# Mutating a minibinder against a four-helix bundle copper-binding protein

The surface this binder covers is made of helices and a short connecting loop, with exposed nonpolar side chains lying among acidic and basic ones. It belongs to a four-helix bundle copper-binding protein from Rikenellaceae.

Target sequence: MIMEDNILSLLNSIYECQSACKYCFNACLEEERIDMMRRCIKRTVECAEICEHTASSLAYTGDFTHEVLSICIKACEECAAECRKHNHLHCMECAKSCSECAEACHDYMDEYRKIA

Starting minibinder, 76 residues: MSRALKRLIELYERVVKAIEEGEEIDPEEYEDLEVLYIAFRAIYYGEFKPGKNLTPEERELIERILRELQRLIRRR

Predicted complex (target, then binder):
């Protein structure tokens, strides 16, 4: 076993967020009022892409992982804030997953700084 | 043609018409152009499948739309 439990837990949170963002993106494009979903569409696709890169950086112990985690936190927080503006189930679920991912990233970075 | 694709094309036509009638592309219109580009690209590459497979005619139409969207976005 090469990966520590806290990294595996963080990766699971990021993966769940990525999946929720992809699902929400697709659901937004199926909405009748796509014009009302424009910012949610943009936030979910960007967040999903950043989550994917962040998971890769963590898994490969990338040299820029802490910078990428900071970007991931920002993308997840902005995606959650946008999704909360909408009363669709897919938006509410995406917002929840993004908030949880941002919190997991924060907690991981806080623990790292305390130990380092 | 799927309902989602029809709605996207209708939105595209409305945004392009609004831009042609204006002197400048305003920030909201740029947001619409960006979102349309994201959506049509997702359909074209199969990242979003709003129905059955695209017909060759639908693929060609989407190609033309993507080229026009890139051109308009670059005018900013």
């Amino acid at each position: 076993m090469i990966m520590e439990d806290n990294i595996l837990s963080l990766l699971n949170s990021i993966y769940e967020c990525q999946s929720a963002c992809k699902y929400c993106f697709n659901a937004c494009l199926e909405e009748e009022r796509i014009d009302m979903m424009r910012r949610c569409i943009k936030r979910t696709v960007e967040c999903a892409e950043i989550c994917e890169h962040t998971a890769s950086s963590l898994a490969y112990t990338g040299d820029f992982t802490h910078e990428v985690l900071s970007i991931c936190i920002k993308a997840c927080e902005e995606c959650a804030a946008e999704c909360r503006k909408h009363n669709h189930l897919h938006c509410m679920e995406c917002a929840k997953s993004c908030s949880e991912c941002a919190e997991a990233c924060h907690d991981y970075m806080d623990e790292y700084r305390k130990i380092a | 043609m799927s309902r989602a694709l029809k709605r996207l094309i209708e939105l595209y036509e409305r945004v392009v018409k609004a831009i042609e009638e204006g002197e400048e592309i305003d920030p909201e219109e740029y947001e619409d152009l960006e979102v349309l580009y994201i959506a049509f690209r997702a359909i074209y590459y199969g990242e979003f499948k709003p129905g059955k497979n695209l017909t060759p005619e639908e693929r060609e139409l989407i190609e033309r739309i993507l080229r026009e969207l890139q051109r308009l976005i670059r005018r900013r």

Initially, the binder's first helix lies near target Glu30, Glu32, Ile34 and Asp35. Its second helix meets the target's basic Arg38, Arg39 and Lys42 and nonpolar Phe25, Leu29, Ile41 and Val45. The following binder loop reaches toward target Asn26.

All structures and outcomes here are computed predictions, untested by experiment. Each mutant is built on and compared with the reference, the best design so far, beginning with the starting sequence.

## Glu28→Gln and Glu31→Trp

Checked in silico, Glu28→Gln with Glu31→Trp looks like a downgrade. These second-helix glutamates form salt bridges with target Arg38 and Arg39, respectively. Gln28 only grazes target Arg38, while Trp31 lies against target Arg38, Arg39 and Lys42. The aromatic contact apparently fails to repay the lost charge pairing, though either mutation could be responsible. Neither is kept.

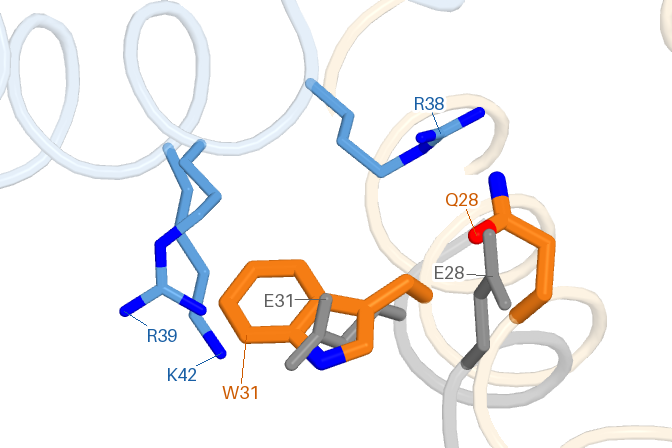
Glu31→Trp and Glu28→Gln beside target Arg38, Arg39 and Lys42, with old side chains gray, new ones orange and target residues blue. The close-ups each come from a single predicted structure, whose polar contacts are dashed; a bond that most other predictions lack is treated as absent in the text.

## Asn53→Pro

What Asn53→Pro does to predicted binding is weaken it. Neither residue at this binder loop position consistently touches the target, yet binder Arg7 loses its hydrogen bond to the backbone of target Glu30. Proline restricts the backbone and may act indirectly, but local contacts do not explain the result. Asn53 stays.

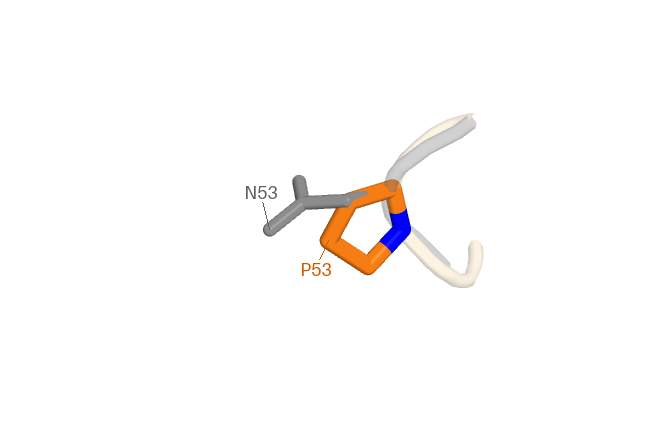
Asn53→Pro, with the old binder overlaid on the new pose and no target residue near enough to draw.

## Leu11→Tyr and Lys49→Gln

The change is Leu11→Tyr with Lys49→Gln, and the modelled hold on the target is far tighter. In the first helix, Leu11 rests against target Asp35; tyrosine also reaches target Ile34 and hydrogen-bonds to target Arg38. In the loop, Lys49 has no lasting partner, and Gln49 just brushes target Asn26.

The binder also repositions. Its Ala4 and Leu8 meet target Leu29, its Arg7 switches from the backbone of target Glu30 to that of Glu32, and its Glu31 loses the bridge to target Arg39. A ring with a polar tip plausibly suits this mixed surface, but tyrosine's share of the gain is not isolated. Both mutations enter the reference.

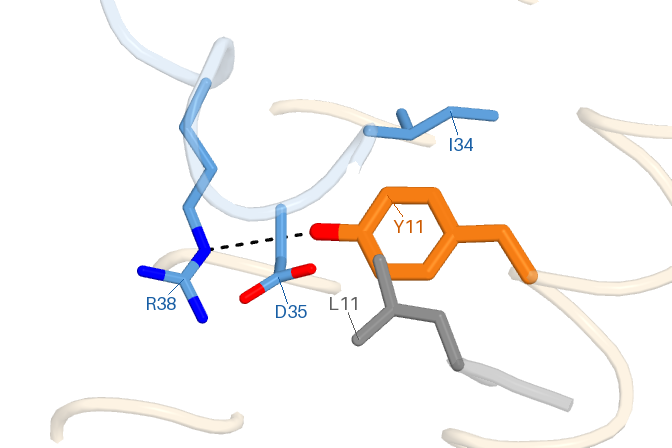
Leu11→Tyr with target Ile34, Asp35 and Arg38.

## Asp32→Asn and Glu47→Met

With Asp32→Asn and Glu47→Met, computed binding comes out weaker than for the reference. Second-helix Asp32 forms a salt bridge with target Arg38, which the similarly sized but neutral asparagine scarcely reaches. In the loop, Glu47 skims target Lys22, and methionine only skims target Lys22 and Glu49. The lost bridge is a likely cost, although the pair cannot be separated. Both are dropped.

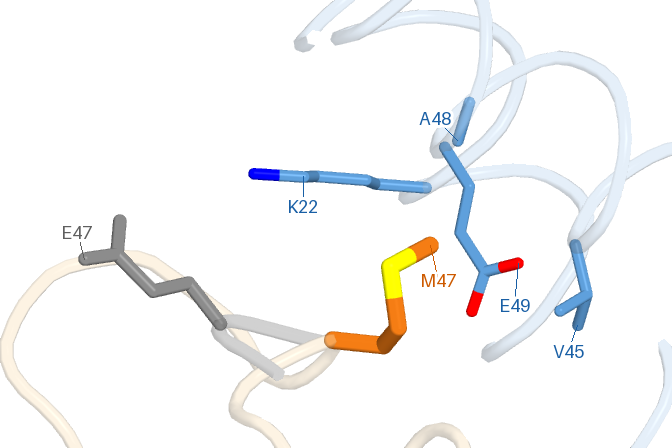
Glu47→Met with target Lys22, Val45, Ala48 and Glu49.

## Glu47→Ser

Introduce Glu47→Ser and you get an improvement in predicted binding. Where glutamate hardly meets target Lys22, serine hydrogen-bonds to it through the binder backbone. Nearby, binder Gln49 gains a hydrogen bond to target Asn26. A side chain can help without making the bond itself: here, a small one may let the loop settle closer. Ser47 joins the reference.

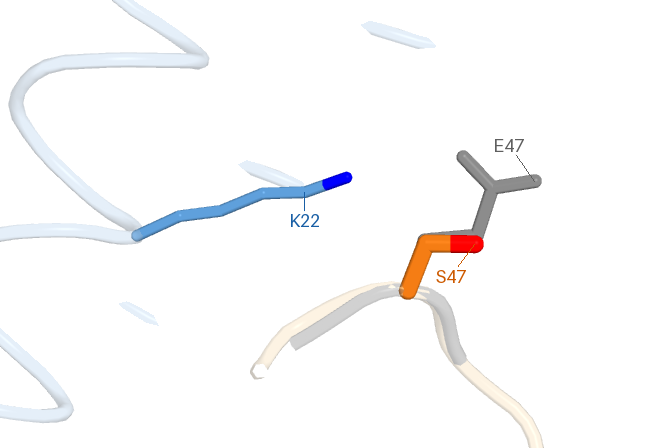
Glu47→Ser beside target Lys22.

## Glu31→Phe and Ala39→Ile

In silico, Glu31→Phe with Ala39→Ile looks like a major downgrade. Binder Glu31, now bridged to target Arg38, gives way to a ring lying against target Arg38, Arg39 and Lys42. Further along the second helix, Ala39 touches target Phe25, and isoleucine extends to target Leu29 and Ile41 as well. However, binder Val35 loses target Ile41, suggesting that the added bulk disturbs the helix's seating. New contacts need not mean a better fit, and the reference stands.

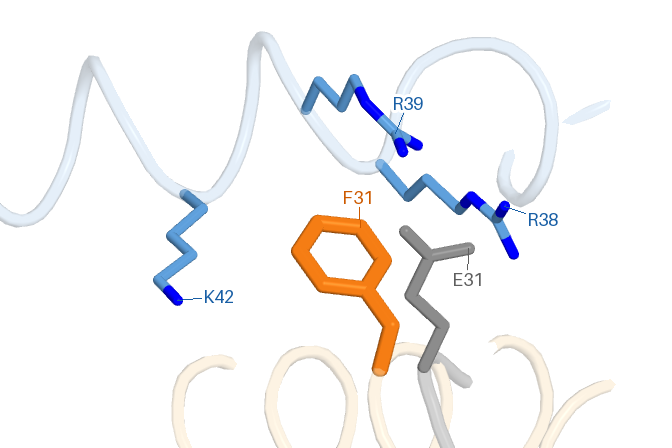
Glu31→Phe with target Arg38, Arg39 and Lys42.

## Arg7→Phe and Phe48→Gln

What Arg7→Phe and Phe48→Gln do to modelled binding is weaken it greatly. First-helix Arg7 hydrogen-bonds to the backbone of target Glu31 and Glu32 and leans on target Ile34. Phenylalanine's side chain cannot donate such bonds and simply rests on target Glu30. In the binder loop, Phe48 covers target Lys22, Phe25, Val45, Ala48 and Glu49; glutamine retains only Phe25 and Val45 of these, plus the backbone bond to target Asn26. Both losses plausibly matter, and neither mutation is kept.

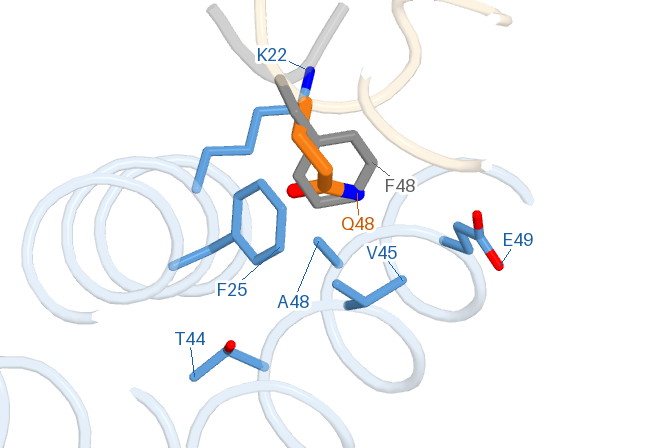
Phe48→Gln with target Lys22, Phe25, Val45, Ala48 and Glu49.

## Glu31→Arg and Ile38→Lys

The change is Glu31→Arg with Ile38→Lys, and the predicted hold is about the same. Binder Arg31 still touches target Arg38 but cannot form glutamate's salt bridge. Second-helix Ile38 contacts target Lys42 and Val45, whereas lysine keeps Lys42 and bridges to target Glu46. Gain and loss may cancel, or both may be small. The reference is unchanged.

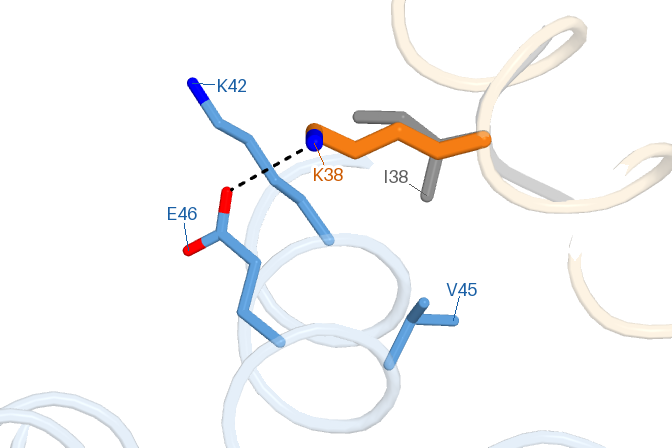
Ile38→Lys with target Lys42, Val45 and Glu46.

## Arg7→Val and Phe48→Gln

With Arg7→Val and Phe48→Gln, predicted binding comes out far weaker than for the reference. Valine touches target Leu29 but lacks arginine's bonds to the target loop, and Gln48 leaves the patch phenylalanine covers. The binder moves, its Ser47 and Gln49 losing their hydrogen bonds to target Lys22 and Asn26. This suggests that binder positions 7 and 48 act as anchors, without showing which matters more. Both mutations are discarded.

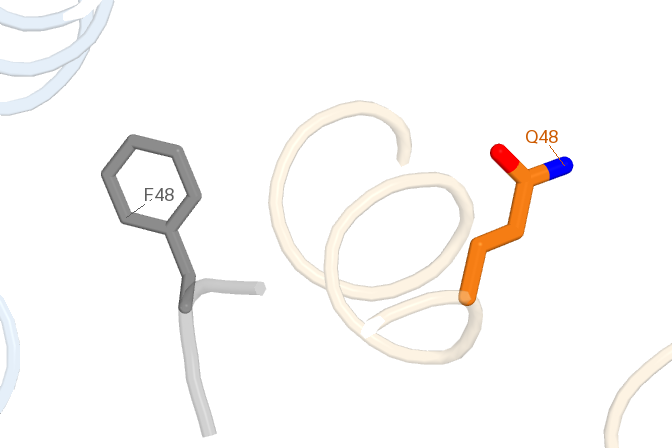
Phe48→Gln, with the old binder superimposed on the new pose and no target residue within drawing range.

## Ala39→Asn and Ser47→Phe

Introduce Ala39→Asn and Ser47→Phe and you get a steep decline in computed binding. In the reference, binder Ala39 sits against target Phe25 and Ser47 bonds to target Lys22. The mutant cannot be placed reliably, so its contacts offer no explanation. A polar amide beside a nonpolar ring, or a crowded loop, are possibilities only. The reference stays.

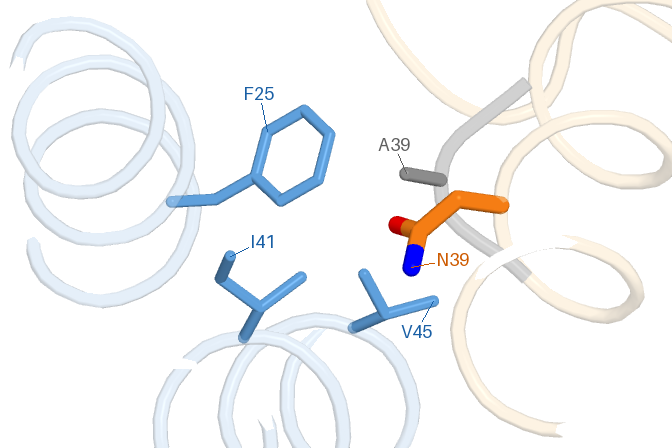
Ala39→Asn with target Phe25, Ile41 and Val45.

## Ala4→Arg

Checked computationally, Ala4→Arg looks like a downgrade. First-helix Ala4 touches target Leu29. Arginine keeps that contact, reaches target Asn26 and forms a salt bridge with target Glu30, while binder Arg3 loses its contact with that glutamate. The interface looks richer, so the contacts do not readily explain the decline. This mutant is set aside.

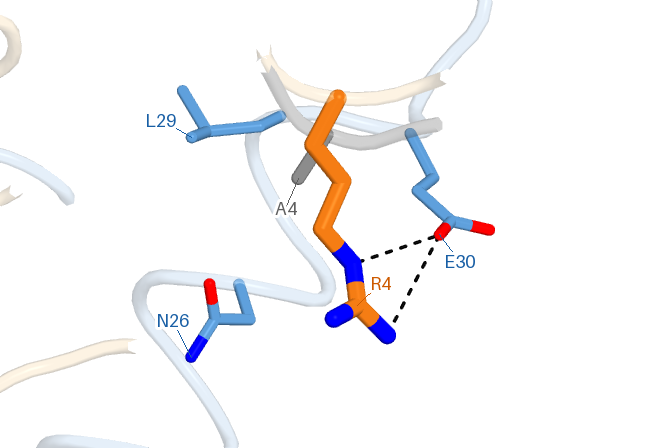
Ala4→Arg with target Asn26, Leu29 and Glu30.

## Ala4→Arg and Phe48→Met

What Ala4→Arg and Phe48→Met together do to predicted binding is strengthen it. Arg4 makes the same contacts as in the previous mutant. Met48 retains target Lys22, Phe25 and Val45 but gives up phenylalanine's contacts with target Ala48 and Glu49 and its backbone bond to target Asn26. Binder Ser47 now hydrogen-bonds to target Glu49 instead of Lys22, and binder Glu31 loses its bridge to target Arg38.

Since Arg4 alone fares worse, the gain points to Met48, at least alongside Arg4. Its flexible nonpolar chain may let the loop fit better. Both mutations enter the reference.

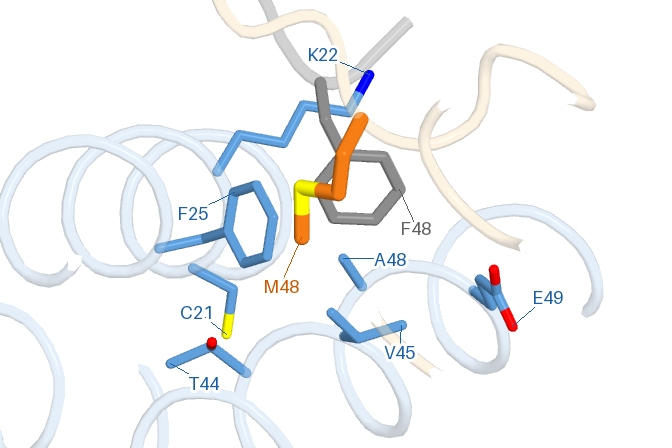
Phe48→Met with target Lys22, Phe25, Val45 and their neighbours.

## Glu28→His and Pro50→Tyr

The change is Glu28→His with Pro50→Tyr, and the modelled hold is looser. Histidine replaces the salt bridge to target Arg38 with a hydrogen bond. In the loop, Pro50 lightly touches target Asn26 and Leu29, and tyrosine brushes only Asn26. Binder Ala42 and Ile43 also lose target Val45 and Phe25, respectively. Weaker charge pairing or a less rigid loop could be responsible. Neither mutation is kept.

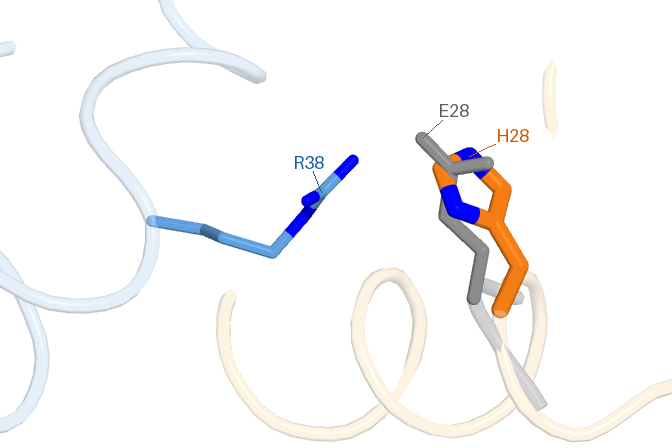
Glu28→His beside target Arg38.

## Glu28→Gln and Ile38→Ala

With Glu28→Gln and Ile38→Ala, expected binding comes out about equal to the reference. Gln28 stays against target Arg38 without the salt bridge, and Ala38 hardly reaches isoleucine's partners, target Lys42 and Val45. Neighbours may compensate: binder Glu31 settles against target Arg38 and Arg39, and binder Val35 against target Lys42. The reference is retained.

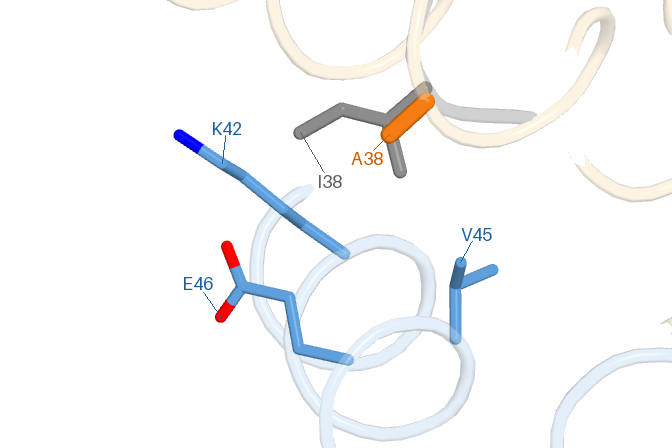
Ile38→Ala with target Lys42, Val45 and Glu46.

## Arg4→Pro and Ile38→Ala

Introduce Arg4→Pro and Ile38→Ala and you get a decline in predicted binding. Proline keeps target Leu29 but loses arginine's contact with target Asn26 and bridge to Glu30; it also tends to strain helices. Ala38 again withdraws from target Lys42 and Val45. Because the previous mutant tolerates Ala38, proline is the likelier cause, though it is not tested alone. Both are dropped.

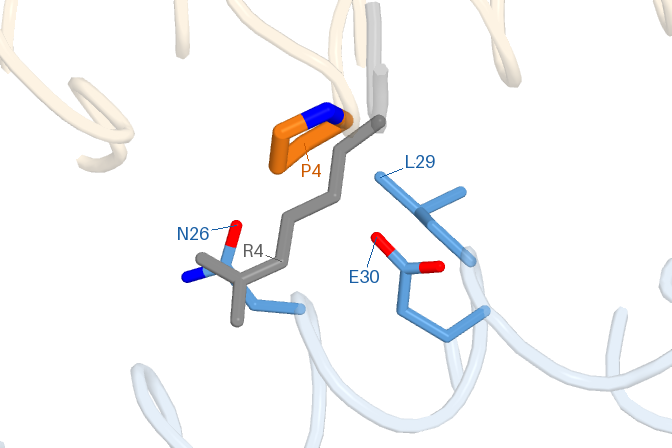
Arg4→Pro with target Asn26, Leu29 and Glu30.

## Glu28→Gln and Met48→Glu

Checked in silico, Glu28→Gln with Met48→Glu looks like a severe downgrade. Gln28 again touches target Arg38 without bridging. Glu48 abandons methionine's place on target Lys22, Phe25 and Val45, and binder Ser47 lets go of target Glu49. As Gln28 is tolerated alongside Ala38, the probable problem is a charge facing a largely nonpolar patch. The reference stands.

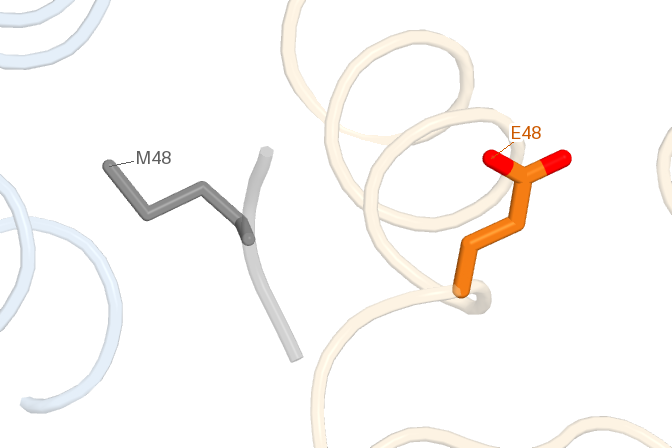
Met48→Glu, with the old binder overlaid on the new pose and no target residue close enough to show.

## What the target wants from a binder

The best design overall carries Ala4→Arg, Leu11→Tyr, Glu47→Ser, Phe48→Met and Lys49→Gln. It is predicted to bind far better than the start, with a confidently modelled interface.

Final sequence: MSRRLKRLIEYYERVVKAIEEGEEIDPEEYEDLEVLYIAFRAIYYGSMQPGKNLTPEERELIERILRELQRLIRRR

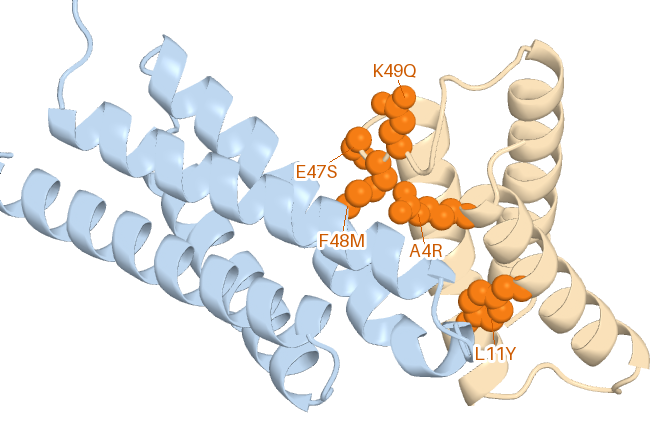
The whole final complex, with the target pale blue, the binder pale orange and side chains that differ from the start as orange spheres.

The predictions favor nonpolar cover for target Phe25, Ile41 and Val45, supplied by binder Val35, Ala39, Ala42, Ile43 and Met48. Beside Met48, they favor a small polar residue at binder position 47, with the backbone of Gln49 bonding to target Asn26.

Around this core, the favored design uses Arg7 to hydrogen-bond to the target backbone, Tyr11 to cover target Ile34 and Asp35, and acidic residues at 28, 31 and 32 to face target Arg38 and Arg39. Binder Arg4 pairs with target Glu30, but comes out ahead only together with Met48. Binder positions 28, 31 and 38 tolerate some substitutions.

The predictions disfavor proline at binder position 53. Judging from paired mutations, they also argue against glutamine or glutamate at 48, nonpolar replacements at 7, aromatics at 31, larger residues at 39 and proline at 4.